# Mutations in a nanobody designed against a Bacillota nucleotidyltransferase domain protein

The target is a polymerase beta nucleotidyltransferase domain-containing protein from Bacillota.

Target sequence: MENTGIKPQVIHEICHLAEQYGIDKVILFGSRARGDYKRVSDIDLAVSGKDVVRFALDVEEETSTLLKFDVVDLNSAMQQELRDSIAAEGRVLYEKI

Starting nanobody, numbered sequentially rather than by an antibody scheme: DVQLVESGGGLVQPGGSLRLSCAASGFTSSIRKMGWFRQAPGKEREFIGAIRLRDDSTFYAVSVKGRFTISRDNSKNTLYLQMNSLRPEDTAVYYCAAKGYDYSAGRSALYWGQGTLVTVSS

Folding the sequences together gives this model.
């Protein structure tokens, strides 16, 4: 995953946790998806699947980064502007086969 | 509420060693990781390394691995950065950071100290 500023190890850890918790899809959005991030910018993830709450907790605790995660559930209510932003700029990190 | 105060910065010769401290207060049980960042003149703040409070496991940026060691004293809420084999490119302001998840707000938080300057020069 190029031009996101996220270490490959952290991307692998995100995908491993997604599989563990029955996640269907993980979409990177925000500045790291656009490529205009700063080194300390948040990691913004839009997620659908079975246990999104446990996934969100473990990406914060278990990944090899101090960066903040902002995890939104694709199946929850959200502002249309945020939904449009995810659709326009999102980059898929994980999709269940 | 969460406050982080770094100390121990100063002038050191190349090849030398320095130990930084970060005194922490106001912690809640939601704080799960602590670590260090640095910012060199004209550059963005960059990650150095961190420790998980659960089990004291550590992870480091490639540029400092093998030279820097992070540890902590649970009884005093103090984080340490032992820096060995210092190089001029290690010159920077060093920041302590703490990370937690605020369940009531539904988001994570990253807290910063004010920084301590380390200058590596002959």
């Amino acid at each position: 995953m190029e031009n996101t500023g996220i270490k490959p190890q952290v991307i692998h850890e995100i995908c491993h946790l997604a599989e563990q918790y029955g996640i269907d899809k993980v979409i990177l959005f925000g500045s790291r998806a656009r490529g205009d991030y700063k080194r300390v910018s948040d990691i913004d993830l839009a997620v659908s699947g079975k246990d999104v709450v446990r996934f969100a907790l473990d990406v914060e605790e278990e990944t090899s980064t101090l960066l903040k995660f902002d995890v939104v559930d694709l199946n929850s209510a959200m502002q249309q502007e945020l939904r449009d932003s995810i659709a326009a700029e999102g980059r898929v990190l994980y999709e269940k086969i | 509420d969460v406050q982080l105060v770094e100390s121990g910065g100063g002038l050191v010769q190349p090849g030398g060693s320095l130990r930084l401290s970060c005194a922490a207060s106001g912690f809640t049980s939601s704080i799960r990781k602590m670590g260090w960042f640095r910012q060199a003149p004209g550059k963005e703040r960059e990650f150095i390394g961190a420790i998980r409070l659960r089990d004291d496991s550590t992870f480091y940026a490639v540029s400092v691995k093998g030279r820097f060691t992070i540890s902590r004293d649970n009884s005093k809420n103090t984080l340490y950065l032992q820096m060995n084999s210092l190089r001029p490119e290690d010159t920077a302001v060093y920041y302590c950071a703490a990370k937690g998840y605020d369940y009531s707000a539904g988001r994570s938080a990253l807290y910063w100290g004010q920084g301590t300057l380390v200058t590596v020069s002959s």

All structures and outcomes here are computed predictions, not laboratory measurements.

## Trial 1: Phe59→Leu

Phe59→Leu in CDR2 sharply decreases predicted affinity relative to the starting design, which remains the reference. The phenylalanine ring lies against target Ser64 and Thr65, whereas the leucine variant cannot be placed reliably on the target. A smaller, branched side chain may be a poor substitute for that flat surface.

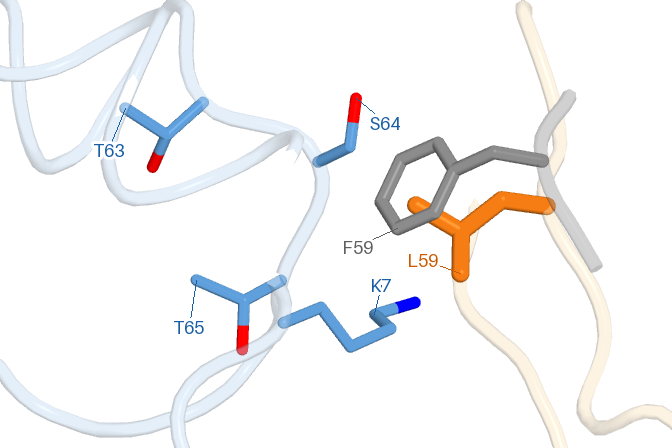
Phe59→Leu near target Lys7, Thr63, Ser64 and Thr65, with the old side chain gray, the new one orange and target residues blue. These views use one predicted model apiece and draw its polar contacts as dashes; the text counts only contacts that most of the models share.

## Trial 2: Lys33→Ile

Predicted affinity increases with Lys33→Ile in CDR1, and this variant becomes the reference. Lysine hydrogen-bonds to the backbone of target Glu60, Glu61, Thr63 and Thr65, and touches Glu61 and Leu66. Isoleucine keeps only the Leu66 contact. Meanwhile, binder Lys99 gains a hydrogen bond to the target Thr65 backbone, and binder Ser108 shifts its packing from target Lys68 to Glu60. A nonpolar neighbor for target Leu66 plausibly avoids the cost of burying a charge.

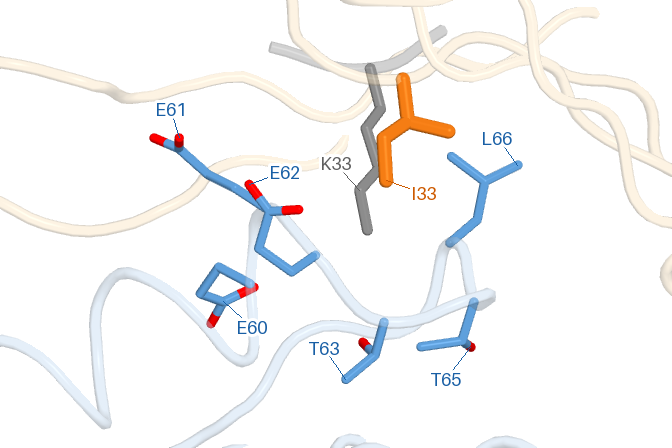
Lys33→Ile with target Glu60, Glu61, Glu62, Thr63, Thr65 and Leu66.

## Trial 3: Arg54→Lys

Arg54→Lys in CDR2 leaves predicted affinity essentially unchanged, so the reference keeps arginine. Both side chains form a salt bridge with target Glu62, suggesting that positive charge matters more here than the group carrying it.

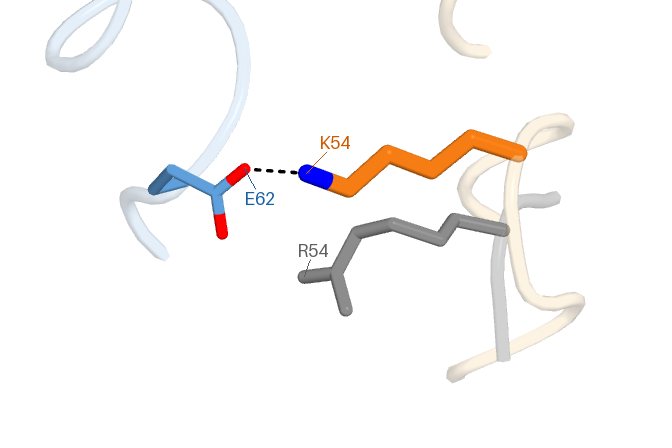
Arg54→Lys beside target Glu62.

## Trial 4: Ala109→Trp

With Ala109→Trp in CDR3, predicted affinity decreases, and the mutation is dropped. Alanine only grazes target Lys68. Tryptophan may be too bulky for this spot, but the variant's binding geometry is too uncertain to confirm that.

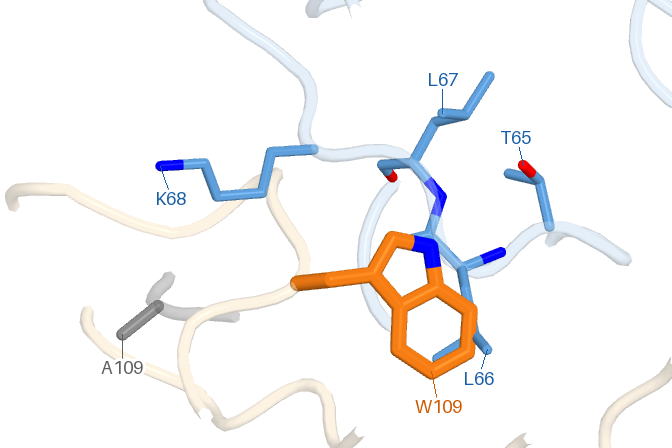
Ala109→Trp overlaid on the reference pose, with target Thr65, Leu66, Leu67 and Lys68.

## Trial 5: Arg54→Tyr

Arg54→Tyr causes a large decrease in predicted affinity and is not kept. Tyrosine is neutral and cannot reproduce the salt bridge to target Glu62, and no dependable complex emerges. Given that lysine is tolerated, the missing charge is the likely cause.

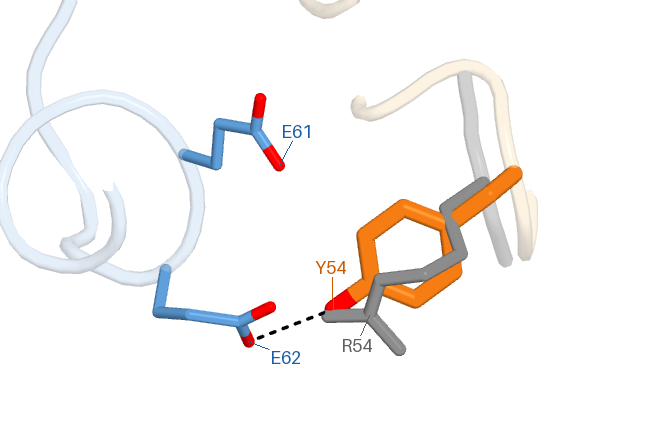
Arg54→Tyr near target Glu61 and Glu62.

## Trial 6: Lys99→Gln

Lys99→Gln in CDR3 decreases predicted affinity steeply, and the reference stands. Lysine forms a salt bridge with target Glu60, hydrogen-bonds to the backbone of Glu60, Thr65 and Leu67, and rests against Leu66. The glutamine variant has no well-defined binding mode. Its amide can donate hydrogen bonds but lacks the charge that this oxygen-rich site appears to need.

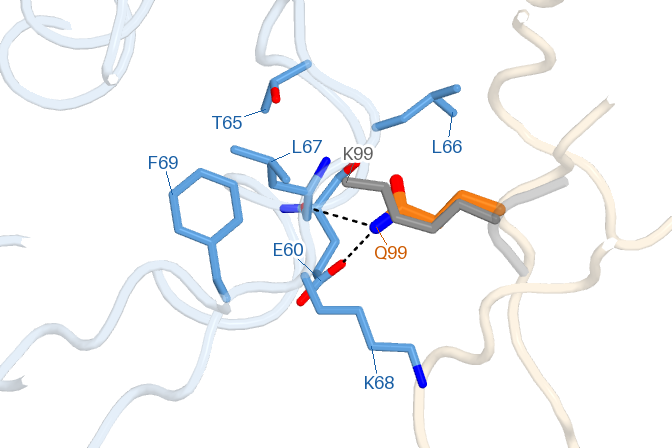
Lys99→Gln with target Glu60 and Thr65 through Phe69.

## Trial 7: Lys99→Phe

Predicted affinity decreases greatly with Lys99→Phe, which is discarded. The variant's position on the target is unresolved. A phenyl ring can neither pair with target Glu60 nor donate hydrogen bonds to the backbone, so hydrophobicity alone seems insufficient here.

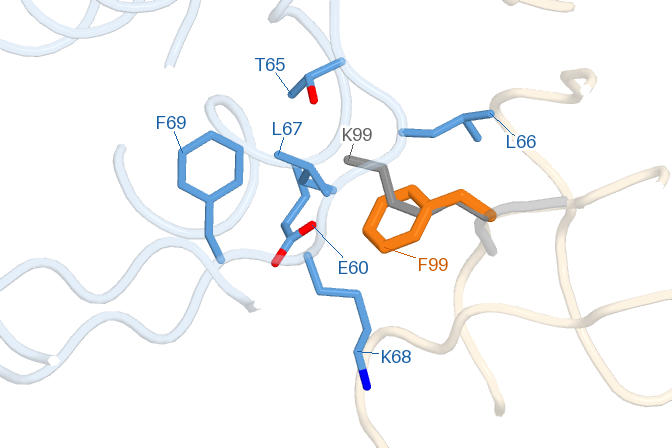
Lys99→Phe overlaid on the reference pose, with target Glu60 and Thr65 through Phe69.

## Trial 8: Met34→Trp

Met34→Trp in CDR1 increases predicted affinity and joins Ile33 in the reference. Methionine and tryptophan each make only marginal contact with target Leu66, so the contacts do not explain the gain. An effect on the nanobody's own packing is possible.

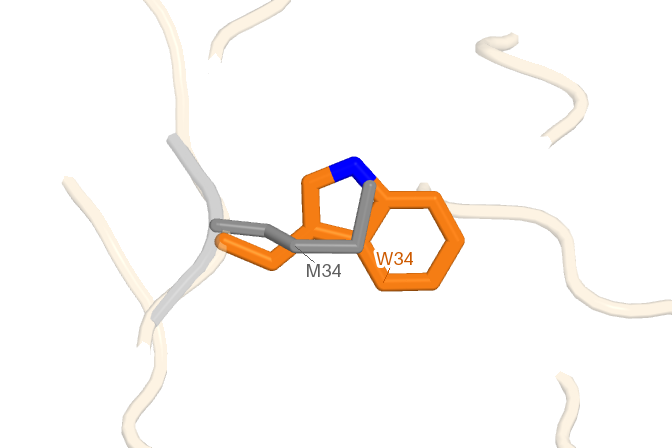
Met34→Trp, with no target residue near enough to be drawn.

## Trial 9: Ser108→Asn

Ser108→Asn in CDR3 brings a decrease in predicted affinity, so serine stays. Both residues sit against target Glu60, and no change in contacts accounts for the result. The larger amide may simply fit less comfortably.

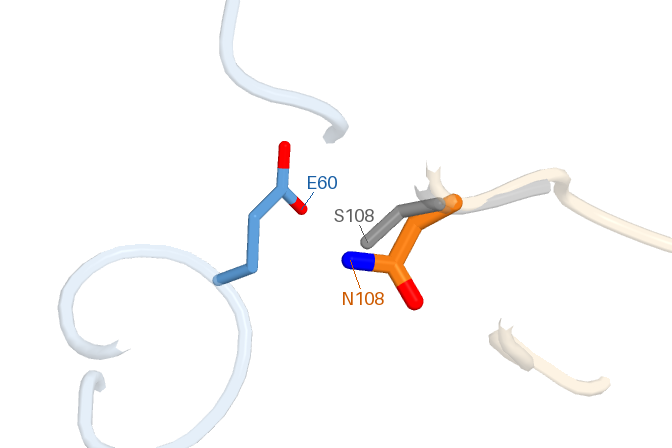
Ser108→Asn beside target Glu60.

## Trial 10: Lys99→Arg

Lys99→Arg sharply decreases predicted affinity and is rejected. Arginine preserves the charge, yet the variant finds no reliable placement. Its broad guanidinium group probably cannot fit where lysine's compact ammonium group meets target Glu60 and the backbone of Thr65 and Leu67.

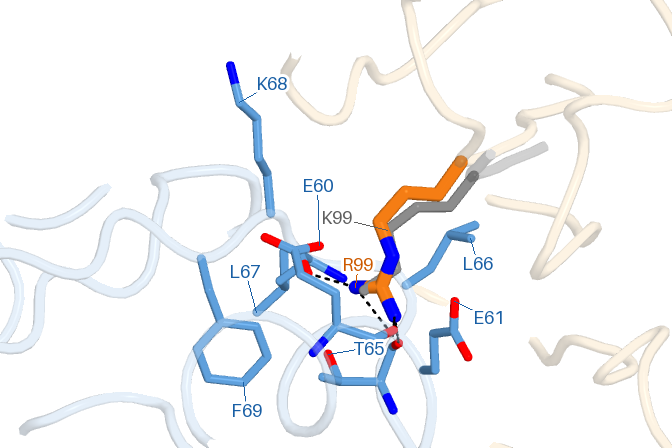
Lys99→Arg with target Glu60, Glu61 and Thr65 through Phe69.

## Trial 11: Lys99→Tyr

With Lys99→Tyr, predicted affinity decreases by a wide margin, leaving the reference unchanged. The modelled complex is uncertain. Tyrosine offers a hydroxyl that phenylalanine lacks, but a bulky, neutral ring apparently cannot replace lysine's bonds around target Glu60.

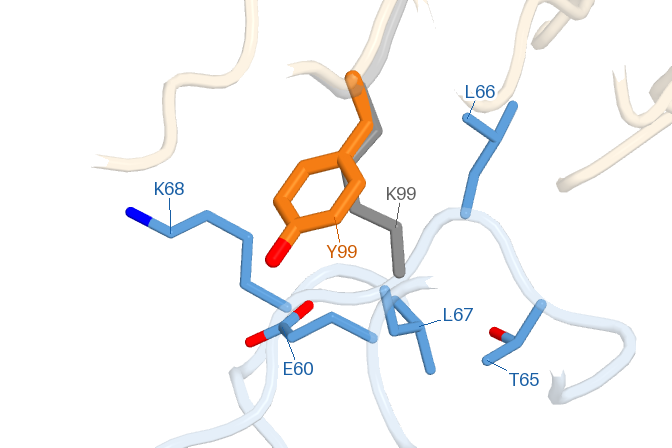
Lys99→Tyr overlaid on the reference pose, with target Glu60 and Thr65 through Lys68.

## Trial 12: Lys99→Ser

Lys99→Ser produces a large decrease in predicted affinity and is set aside. No convincing bound arrangement results. Serine is uncharged and probably too short to reach the target backbone or cover Leu66 as lysine does.

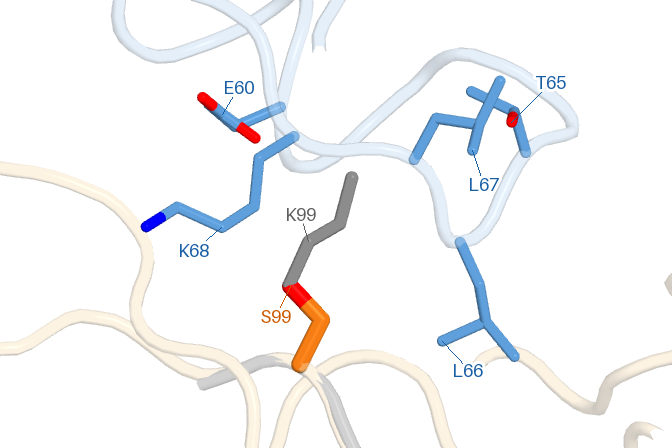
Lys99→Ser overlaid on the reference pose, with target Glu60 and Thr65 through Lys68.

## Trial 13: Lys99→Asn

Lys99→Asn decreases predicted affinity steeply, and lysine is retained. Like the glutamine variant, this one has no trustworthy placement and no charge to offer target Glu60. Together, the substitutions suggest that the site depends on lysine's combination of reach, charge and a small tip.

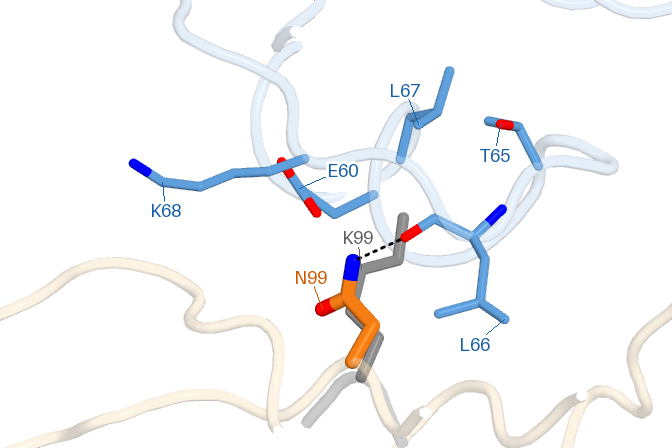
Lys99→Asn with target Glu60 and Thr65 through Lys68.

## Trial 14: Arg32→Leu

Arg32→Leu in CDR1 greatly increases predicted affinity and is carried forward with Ile33 and Trp34. Arginine touches target Glu61 and forms a salt bridge with it. Leucine gives up the bridge and lies against both Glu60 and Glu61.

CDR3 also recovers packing seen in the starting design: binder Tyr101 meets target Leu57 and Glu60, and binder Tyr103 meets Leu57. Exposed salt bridges often contribute little, and leucine may instead cover the glutamates' carbon chains while letting CDR3 settle closer.

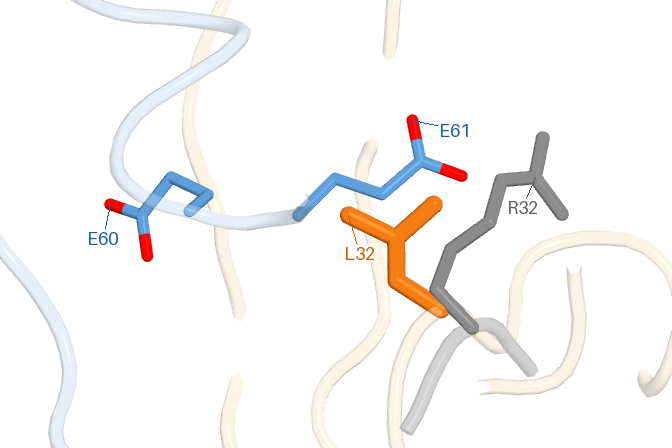
Arg32→Leu near target Glu60 and Glu61.

## Trial 15: Phe59→Tyr

With Phe59→Tyr, predicted affinity decreases sharply, so phenylalanine remains. Tyrosine still contacts target Ser64 and Thr65, but binder Arg52 loses its hydrogen bond to the target Thr63 backbone. The added hydroxyl may disturb the local fit. Alongside the leucine result, this points to a preference for an unsubstituted aromatic ring.

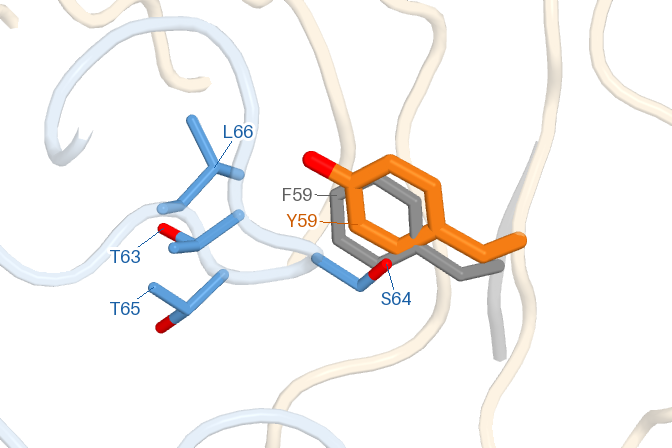
Phe59→Tyr with target Thr63, Ser64, Thr65 and Leu66.

## Trial 16: Arg54→His

Arg54→His leads to a large decrease in predicted affinity and is not adopted. In this reference, arginine forms salt bridges with target Glu61 and Glu62, whereas histidine merely touches Glu61. Binder Arg52 trades a hydrogen bond to the target Glu61 backbone for one to Ser64, and binder Leu110 loses contact with target Lys68. Histidine is shorter and mostly neutral, so the result is consistent with a need for a long, positive side chain.

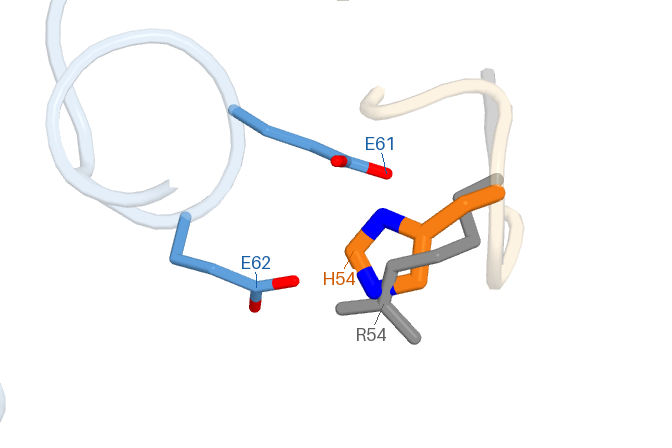
Arg54→His near target Glu61 and Glu62.

## Final design

The best design overall combines Arg32→Leu, Lys33→Ile and Met34→Trp, all in CDR1. Its predicted affinity is far above that of the starting nanobody, and its interface is modelled with confidence.

Final sequence: DVQLVESGGGLVQPGGSLRLSCAASGFTSSILIWGWFRQAPGKEREFIGAIRLRDDSTFYAVSVKGRFTISRDNSKNTLYLQMNSLRPEDTAVYYCAAKGYDYSAGRSALYWGQGTLVTVSS

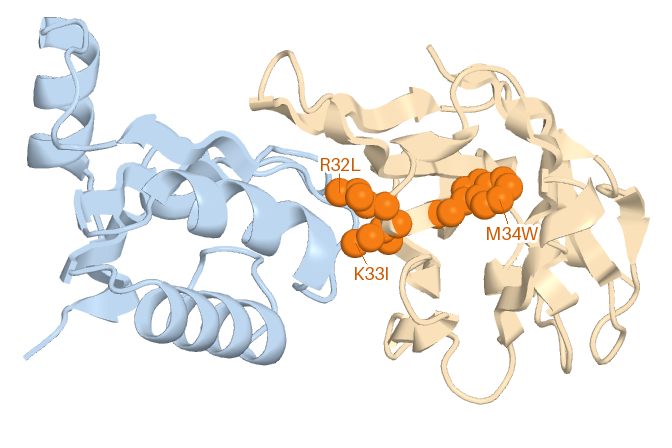
The whole final complex, with the target pale blue, the binder pale orange and side chains that differ from the start as orange spheres.

## What the target wants from a binder

The predictions favor well-placed positive charges facing the target's acidic stretch, Glu60 to Glu62, and the loop that follows. Binder Lys99 pairs with target Glu60 and bonds to the loop backbone, and none of the replacements tried is tolerated, even arginine. Binder position 54 accepts arginine or lysine opposite target Glu62. Binder Arg52 adds backbone hydrogen bonds, though it is untested by mutation.

Around these charges, the predictions favor nonpolar packing: binder Leu32 against target Glu60 and Glu61, Ile33 against target Glu61 and Leu66, and Phe59 against target Ser64 and Thr65. Binder Trp34 is also preferred, for reasons the contacts leave open.

Other untested positions complete the modelled interface. Binder Phe37, Phe47 and Ala50 surround target Leu66, binder Tyr101 and Tyr103 cover target Leu57, and framework Glu44 and Glu46 engage target Arg39.

The predictions disfavor replacing binder Lys99, removing the charge at 54, placing leucine or tyrosine at 59, and enlarging Ser108 to asparagine or Ala109 to tryptophan. They also caution against matching every acidic target residue with a basic one, since aliphatic side chains do better than the original charges at binder positions 32 and 33.